# Fitting a Minibinder to a HAMP Domain-Containing Histidine Kinase

A surface that mixes nonpolar side chains with charged and polar groups poses a chemical problem: a binder must cover the former without stripping the latter of water and leaving them unpaired. Here that surface belongs to a HAMP domain-containing histidine kinase from Chitinophagaceae, and the binder is a helical protein of 91 residues.

Target sequence, possibly a single domain of the protein: MKNLSFTSRPPAVAPVFASTESMPLCPLIKDLMKSFIPLAVEKSSFIVNDVDPAFQLCADQQTLAFVLSNLLDNAISTTSSVCIRVEAVKQAEGIQIGVRISAANFYSTVTGDFSQVLAAAYRLGGNIHIYNQRNQGMVISLSLAASSIS

Starting binder: GEEEVRRLLEEIRKYLPPGFVEFLELLAEWALGKAGVPPDELAEALRELLRRIEELAARGHRFGATEEAEAIDSELVIRFVRAVRELVRAQ

A model of the two together, with the target as the first chain:
Amino acid sequence: MKNLSFTSRPPAVAPVFASTESMPLCPLIKDLMKSFIPLAVEKSSFIVNDVDPAFQLCADQQTLAFVLSNLLDNAISTTSSVCIRVEAVKQAEGIQIGVRISAANFYSTVTGDFSQVLAAAYRLGGNIHIYNQRNQGMVISLSLAASSIS
Amino acid sequence: GEEEVRRLLEEIRKYLPPGFVEFLELLAEWALGKAGVPPDELAEALRELLRRIEELAARGHRFGATEEAEAIDSELVIRFVRAVRELVRAQ
């Protein structure tokens, strides 16, 4: 079983792209899910929004939507017959928003050029990580700095 | 028909995990043509997905419910996916 691991850690020149205003995450995830229904059906997969309805964060909404849309697109496009779960947690160091792919017969492939998605994650002050968890499937995660905690 | 799907969604909102209910609502809206007309080439794929959800429900899949949450009412999920499948078949 291969683990696919990226870091989106660019050079030390970091943009400051944090919004001072809090935004709710769940409505954004719902809008993304709505747009992915046909692809999920095509792949015989379903999507579960596991984000706490009260979850809020400080981030540029357009950039966040672009990053998360691409994480979902990659997760759905590269798999079939899976459950895709969106989850988010706040920790002392920051925020993790994960797209988890359940797999009994999971195969994993990285498609396309992720450079624009990595650049967008960097503009949010964050990184993208992809990892396998034994018995829990693959996770594509956006991490955001503590300044995004609202 | 369509009324049965609506009634089942009302029950589902009361008893199933909200994140999965959200997907079922969006799926039903799409299947009913309320979010654009589903392409004919996806009809078999939709029936396949509904069968998979039914099978997972019958085997006790939690569909996003936490370990501490009450067990999912599998019968509600099964009734719902069967109702959507009947609606799709009639089209």

No experiment supports the structures or outcomes described here; all are computed predictions.

At the outset, binder helix 2 lays Phe23, Leu26 and Trp30 along the target helix bearing Met33, Ile37 and Val41. Binder helix 3 also reaches that valine, while the binder's Phe20, Phe23, Leu56 and Phe63 gather around target Phe46 on a neighboring strand. Each trial is compared with the parent sequence, meaning the best design so far.

## Trial 1: Position 45

With glutamate in place of Ala45 in binder helix 3, predicted affinity is maintained. The alanine touches target Val41; glutamate keeps that contact and also reaches target Glu42. The longer, acidic side chain brings no evident benefit, and the mutation is not kept.

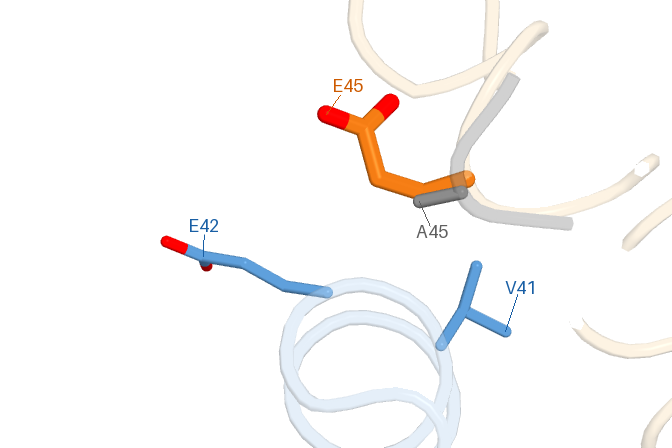
Glutamate in place of Ala45 near target Val41 and Glu42, with the old side chain gray, the new one orange and target residues blue. In every panel, a dashed line is a polar contact in that particular model; a bond that most other predictions lack is treated as absent in the text.

## Trial 2: Position 26

Arginine in place of Leu26, in binder helix 2, makes modelled binding much worse. Leucine lies against target Met33, Lys34 and Ile37. Arginine loses the methionine contact and brings a positive charge close to target Lys30. Repulsion and poorer nonpolar packing probably both contribute, and the leucine stays.

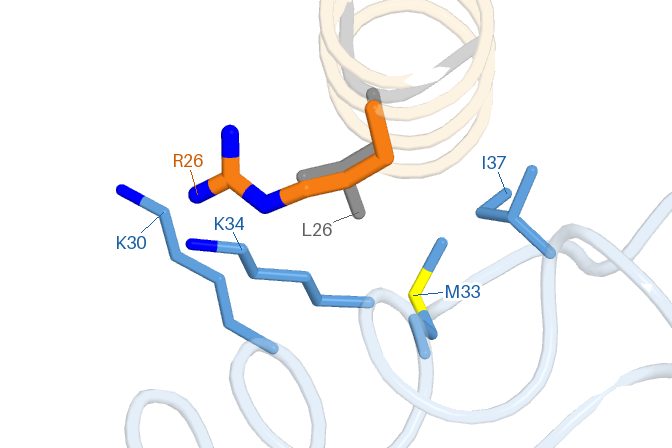
Arginine in place of Leu26, with target Lys30, Met33, Lys34 and Ile37.

## Trial 3: Positions 23 and 46

Leucine in place of Phe23, together with isoleucine in place of Leu46, is predicted to give a far poorer binder. In the parent sequence, the Phe23 ring bridges target Met33, Ile37, Phe46 and Ile47, and binder Leu46 touches target Val41. The variant cannot be placed reliably on the target. Losing the ring is a plausible cause, though the two mutations are not separated. Both are discarded.

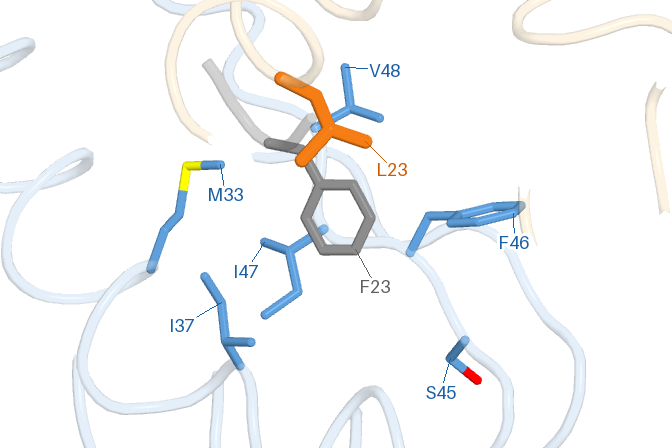
Leucine in place of Phe23, with target Met33, Ile37, Phe46 and Ile47.

## Trial 4: Positions 22 and 26

Computed affinity decreases with threonine in place of Glu22 and valine in place of Leu26. Binder Glu22 touches target Lys30 and hydrogen-bonds to target Asn49; threonine touches Lys30 and Met33 but loses the bond. Valine retains target Lys34 and Ile37 while trading Met33 for Lys30. Either the missing bond or the smaller nonpolar side chain could be responsible, and neither mutation is kept.

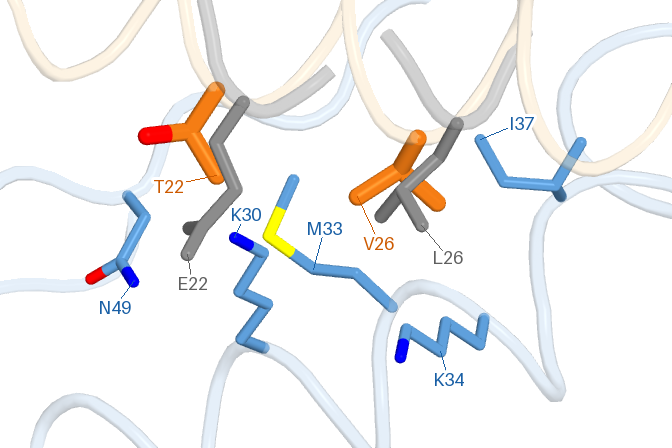
Threonine in place of Glu22 and valine in place of Leu26, with target Lys30, Met33, Lys34, Ile37 and Asn49.

## Trial 5: Positions 23 and 45

When the binder carries valine in place of Phe23 and methionine in place of Ala45, predicted binding worsens sharply. Of the ring's former partners, valine reaches only target Phe46, and methionine gives up target Val41 without finding a lasting replacement. The binder shifts, breaking the backbone hydrogen bond between its Gly19 and target Asn49 and drawing its Phe20 and Phe63 away from target Phe46. Valine may be too small to hold helix 2 in position, although methionine could share the blame. The parent sequence stands.

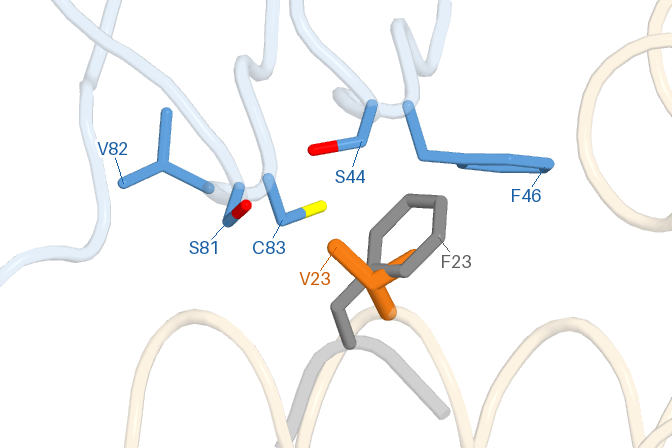
Valine in place of Phe23 near target Phe46, with the old binder superposed on the new pose.

## Trial 6: Positions 23 and 56

Valine in place of Phe23, now paired with methionine in place of Leu56, is expected to bind far less well than the parent sequence. Both original side chains contact target Phe46, and without them no dependable binding orientation emerges. The pair is discarded. Removal of the Phe23 ring has now accompanied large losses with different partner mutations, which suggests that the ring matters.

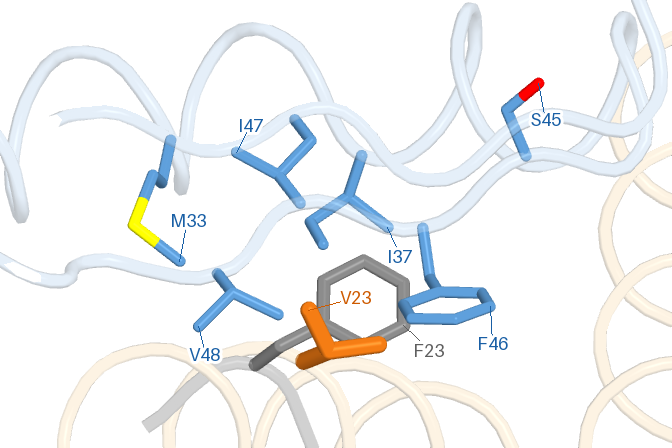
Valine in place of Phe23, with the variant superposed on the earlier pose beside target Met33, Ile37, Phe46 and Ile47.

## Trial 7: Positions 34 and 56

Predicted affinity increases with glutamate in place of the binder's Lys34 and asparagine in place of Leu56. Position 34, in helix 2, makes no persistent target contact in either form. Position 56, in helix 3, leaves target Phe46 and only grazes target Ser81. Meanwhile binder Leu24 meets Phe46, and binder Glu67 contacts and hydrogen-bonds to target Asn135. These indirect gains may explain the result, but neither mutation can be credited alone. The variant becomes the parent sequence.

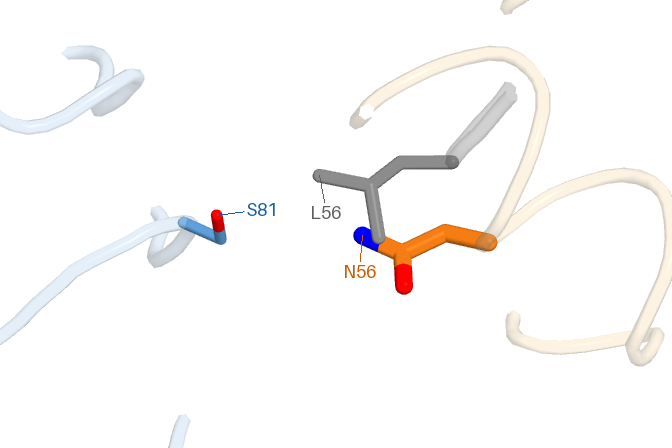
Asparagine in place of Leu56 near target Ser81, with the old binder superposed on the new pose.

## Trial 8: Position 49

Isoleucine in place of Leu49, in binder helix 3, improves modelled binding. The leucine at this stage touches target Ser44 and Phe46, whereas isoleucine has no stable target contact. Instead the binder settles differently, and helix 4 gains interactions: Glu67 hydrogen-bonds to target Gln136, Glu70 forms a salt bridge with target Arg85, and Ser74 meets target Phe46. In exchange, binder Glu22 leaves target Lys30 and Asn49, and Phe23 leaves target Met33.

Isoleucine branches closer to the backbone than leucine, so it may act by altering how the binder's helices fit together. The mutation joins the parent sequence.

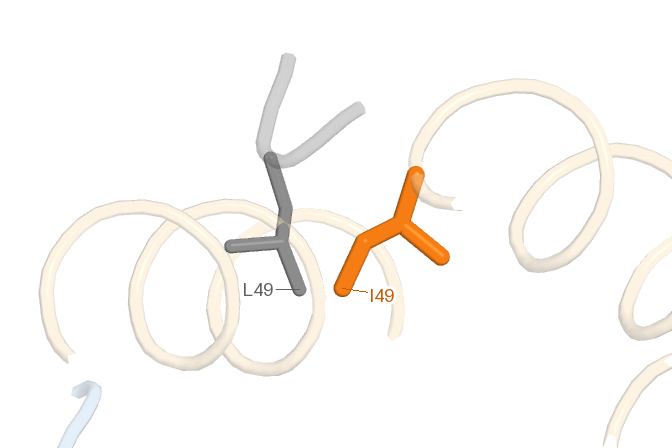
Isoleucine in place of Leu49, with the old binder superposed on the new pose and no target residue near enough to draw.

## Trial 9: Positions 23 and 26

Tyrosine in place of Phe23 with phenylalanine in place of Leu26 is predicted to be on par with the parent sequence. Tyrosine adds target Met33 and Ile37 to the existing contacts with Phe46 and Ile47. Phenylalanine keeps target Lys34 but loses Lys30 and Met33. The binder shifts again, restoring the backbone bond from its Gly19 to target Asn49 and forming a salt bridge from its Glu22 to target Lys30, while the helix 4 contacts gained in trial 8 disappear. Gains and losses seem to cancel, and the pair is not kept.

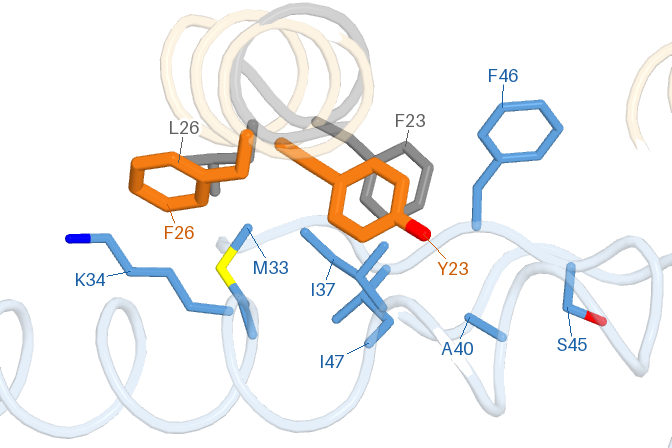
Tyrosine in place of Phe23 and phenylalanine in place of Leu26, with target Met33, Lys34, Ile37, Phe46 and Ile47.

## Trial 10: Positions 81 and 85

With tyrosine in place of Val81 and alanine in place of Arg85, both in binder helix 4, computed affinity falls steeply. Valine sits against target Val41 and Ser44, while tyrosine lies against Ser45 and Phe46. Arginine covers target Val41 and Glu42 and hydrogen-bonds to Ser44 and the Glu42 backbone; alanine merely brushes Val41. Although binder Phe23 regains target Met33, uncovering the region around Val41 probably costs more. Both mutations are dropped.

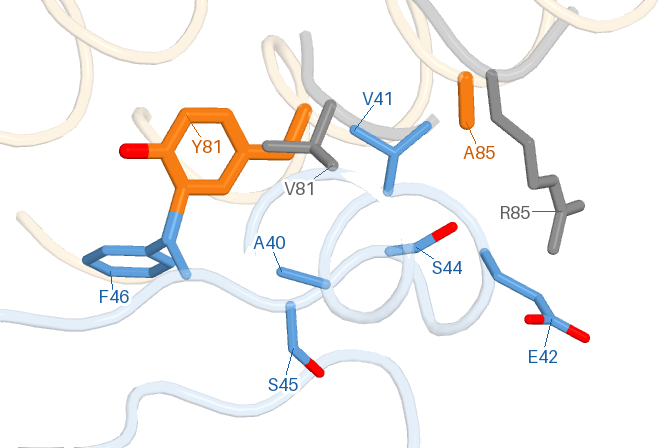
Tyrosine in place of Val81 and alanine in place of Arg85, with target Val41, Glu42, Ser44, Ser45 and Phe46.

## Trial 11: Position 82

Predicted binding holds with leucine in place of Arg82 in binder helix 4. A hydrogen bond to target Ser81 gives way to contact with target Ser44. Binder Leu26 also loses target Lys30, and binder Arg85 loses its bond to Ser44. These interactions appear dispensable or compensated, and the parent sequence is unchanged.

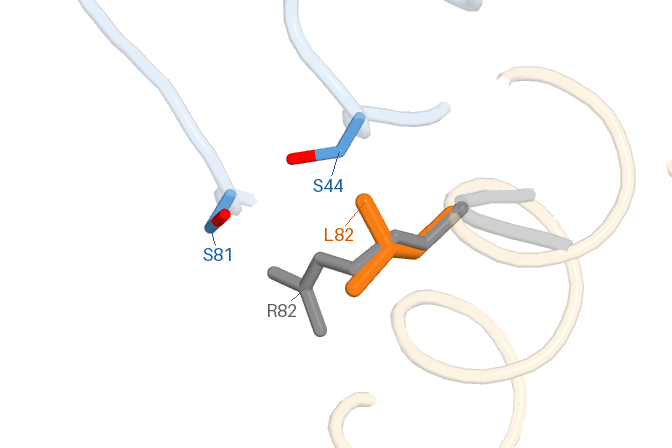
Leucine in place of Arg82, with target Ser44 and Ser81.

## Trial 12: Position 82

Tryptophan in place of Arg82 is expected to bind about as well as the parent sequence. Like leucine, it exchanges the bond to target Ser81 for contact with Ser44. These small polar residues probably offer a large ring little nonpolar surface to bury. Arginine is retained.

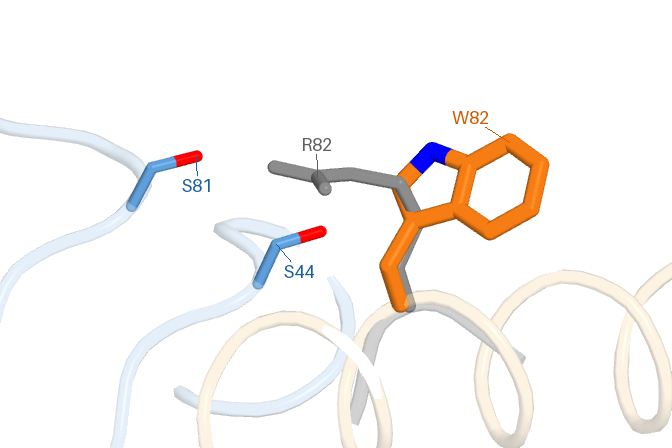
Tryptophan in place of Arg82, with target Ser44 and Ser81.

## Trial 13: Position 34

Modelled affinity is maintained with arginine in place of the binder's Glu34. Neither side chain engages the target consistently. Tolerance of this charge reversal hints that Asn56 matters more in trial 7, although the parent sequence has since changed. Glutamate stays.

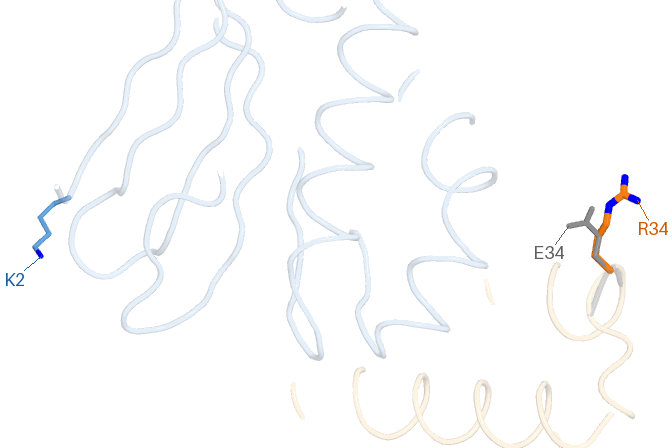
Arginine in place of Glu34, with target Lys2.

## Trial 14: Position 85

When the binder has lysine in place of Arg85, predicted binding holds. Lysine still covers target Val41 and Glu42 and bonds to the Glu42 backbone, losing only the hydrogen bond to target Ser44. That bond again seems expendable, but the mutation offers no gain and is not adopted.

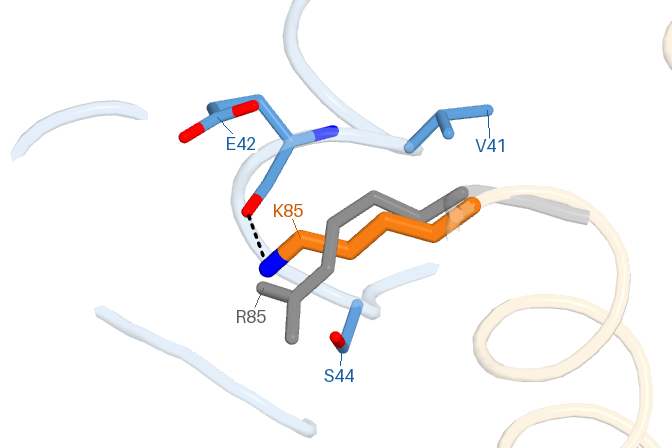
Lysine in place of Arg85, with target Val41, Glu42 and Ser44.

## Trial 15: Position 85

Histidine in place of the binder's Arg85 is likewise predicted to match the parent sequence. It makes neither of arginine's hydrogen bonds yet still rests against target Val41 and Glu42, and binder Phe23 regains target Met33. Because histidine is usually neutral, coverage appears more important here than charge or hydrogen bonding. Arginine remains.

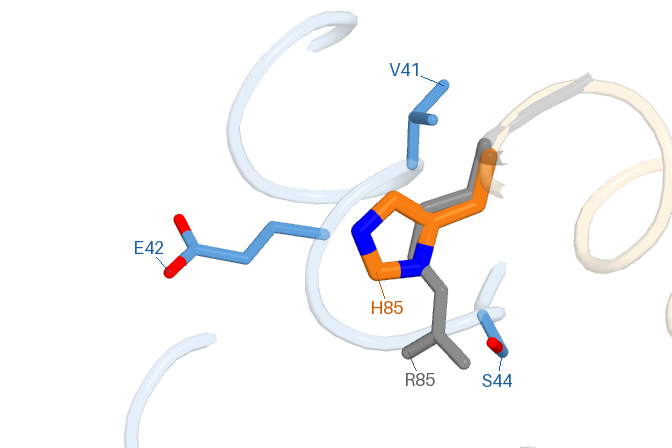
Histidine in place of Arg85, with target Val41, Glu42 and Ser44.

## Trial 16: Position 81

With glutamate in place of the binder's Val81, computed affinity is essentially unchanged. Glutamate preserves the contacts with target Val41 and Ser44 and adds hydrogen bonds to the target backbone at Val41 and Ser45. Binder Ile78, however, loses target Val82, and binder Arg85 no longer lies against target Glu42. These losses, with the cost of removing water from a carboxylate, may offset the new bonds. The mutation is not kept.

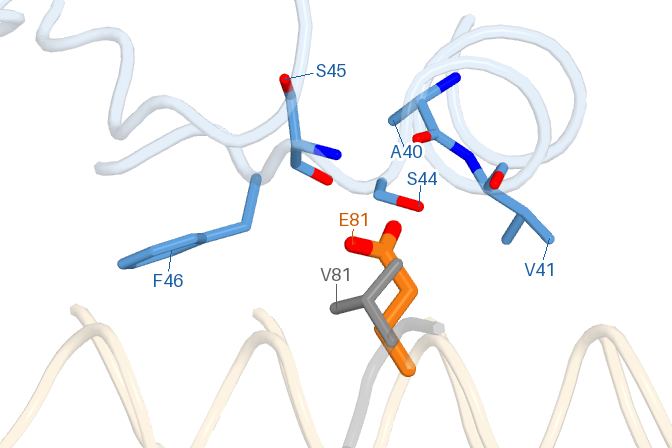
Glutamate in place of Val81, with target Val41, Ser44 and Ser45.

## What the target asks of a binder

The best design comes from trial 8 and carries glutamate in place of Lys34, isoleucine in place of Leu49 and asparagine in place of Leu56. It is predicted to bind far better than the starting binder, with a confidently modelled interface.

Final binder: GEEEVRRLLEEIRKYLPPGFVEFLELLAEWALGEAGVPPDELAEALREILRRIEENAARGHRFGATEEAEAIDSELVIRFVRAVRELVRAQ

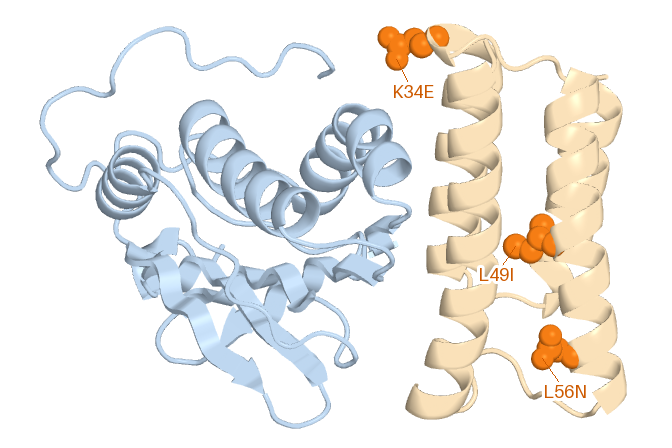
The final complex, with the target pale blue, the binder pale orange and side chains that differ from the start as orange spheres.

The predictions favor a nonpolar core carried by binder helices 2 and 4. Binder Phe20, Phe23, Ser74, Val77 and Ile78 surround target Phe46, while Trp30 covers target Ile37, Pro38 and Val41. Position 23 appears to need an aromatic ring, and position 26 a sizable nonpolar side chain. Binder Glu67 and Glu70 supply polar partners for target Gln136 and Arg85, although neither is tested by mutation.

Binder positions 81 and 85 seem to need side chains that maintain coverage around target Val41: valine or glutamate at 81, and arginine, lysine or histidine at 85. Positions 34 and 82 tolerate varied chemistry. In helix 3, the predictions favor Ile49 and, less certainly, Asn56, although neither appears among the main final contacts.

They disfavor positive charge at binder position 26, beside target Lys30, and the combination of Tyr81 with Ala85. They also argue against the pairing of Thr22 with Val26 and, most consistently, against variants that replace the ring at position 23 with a smaller aliphatic side chain.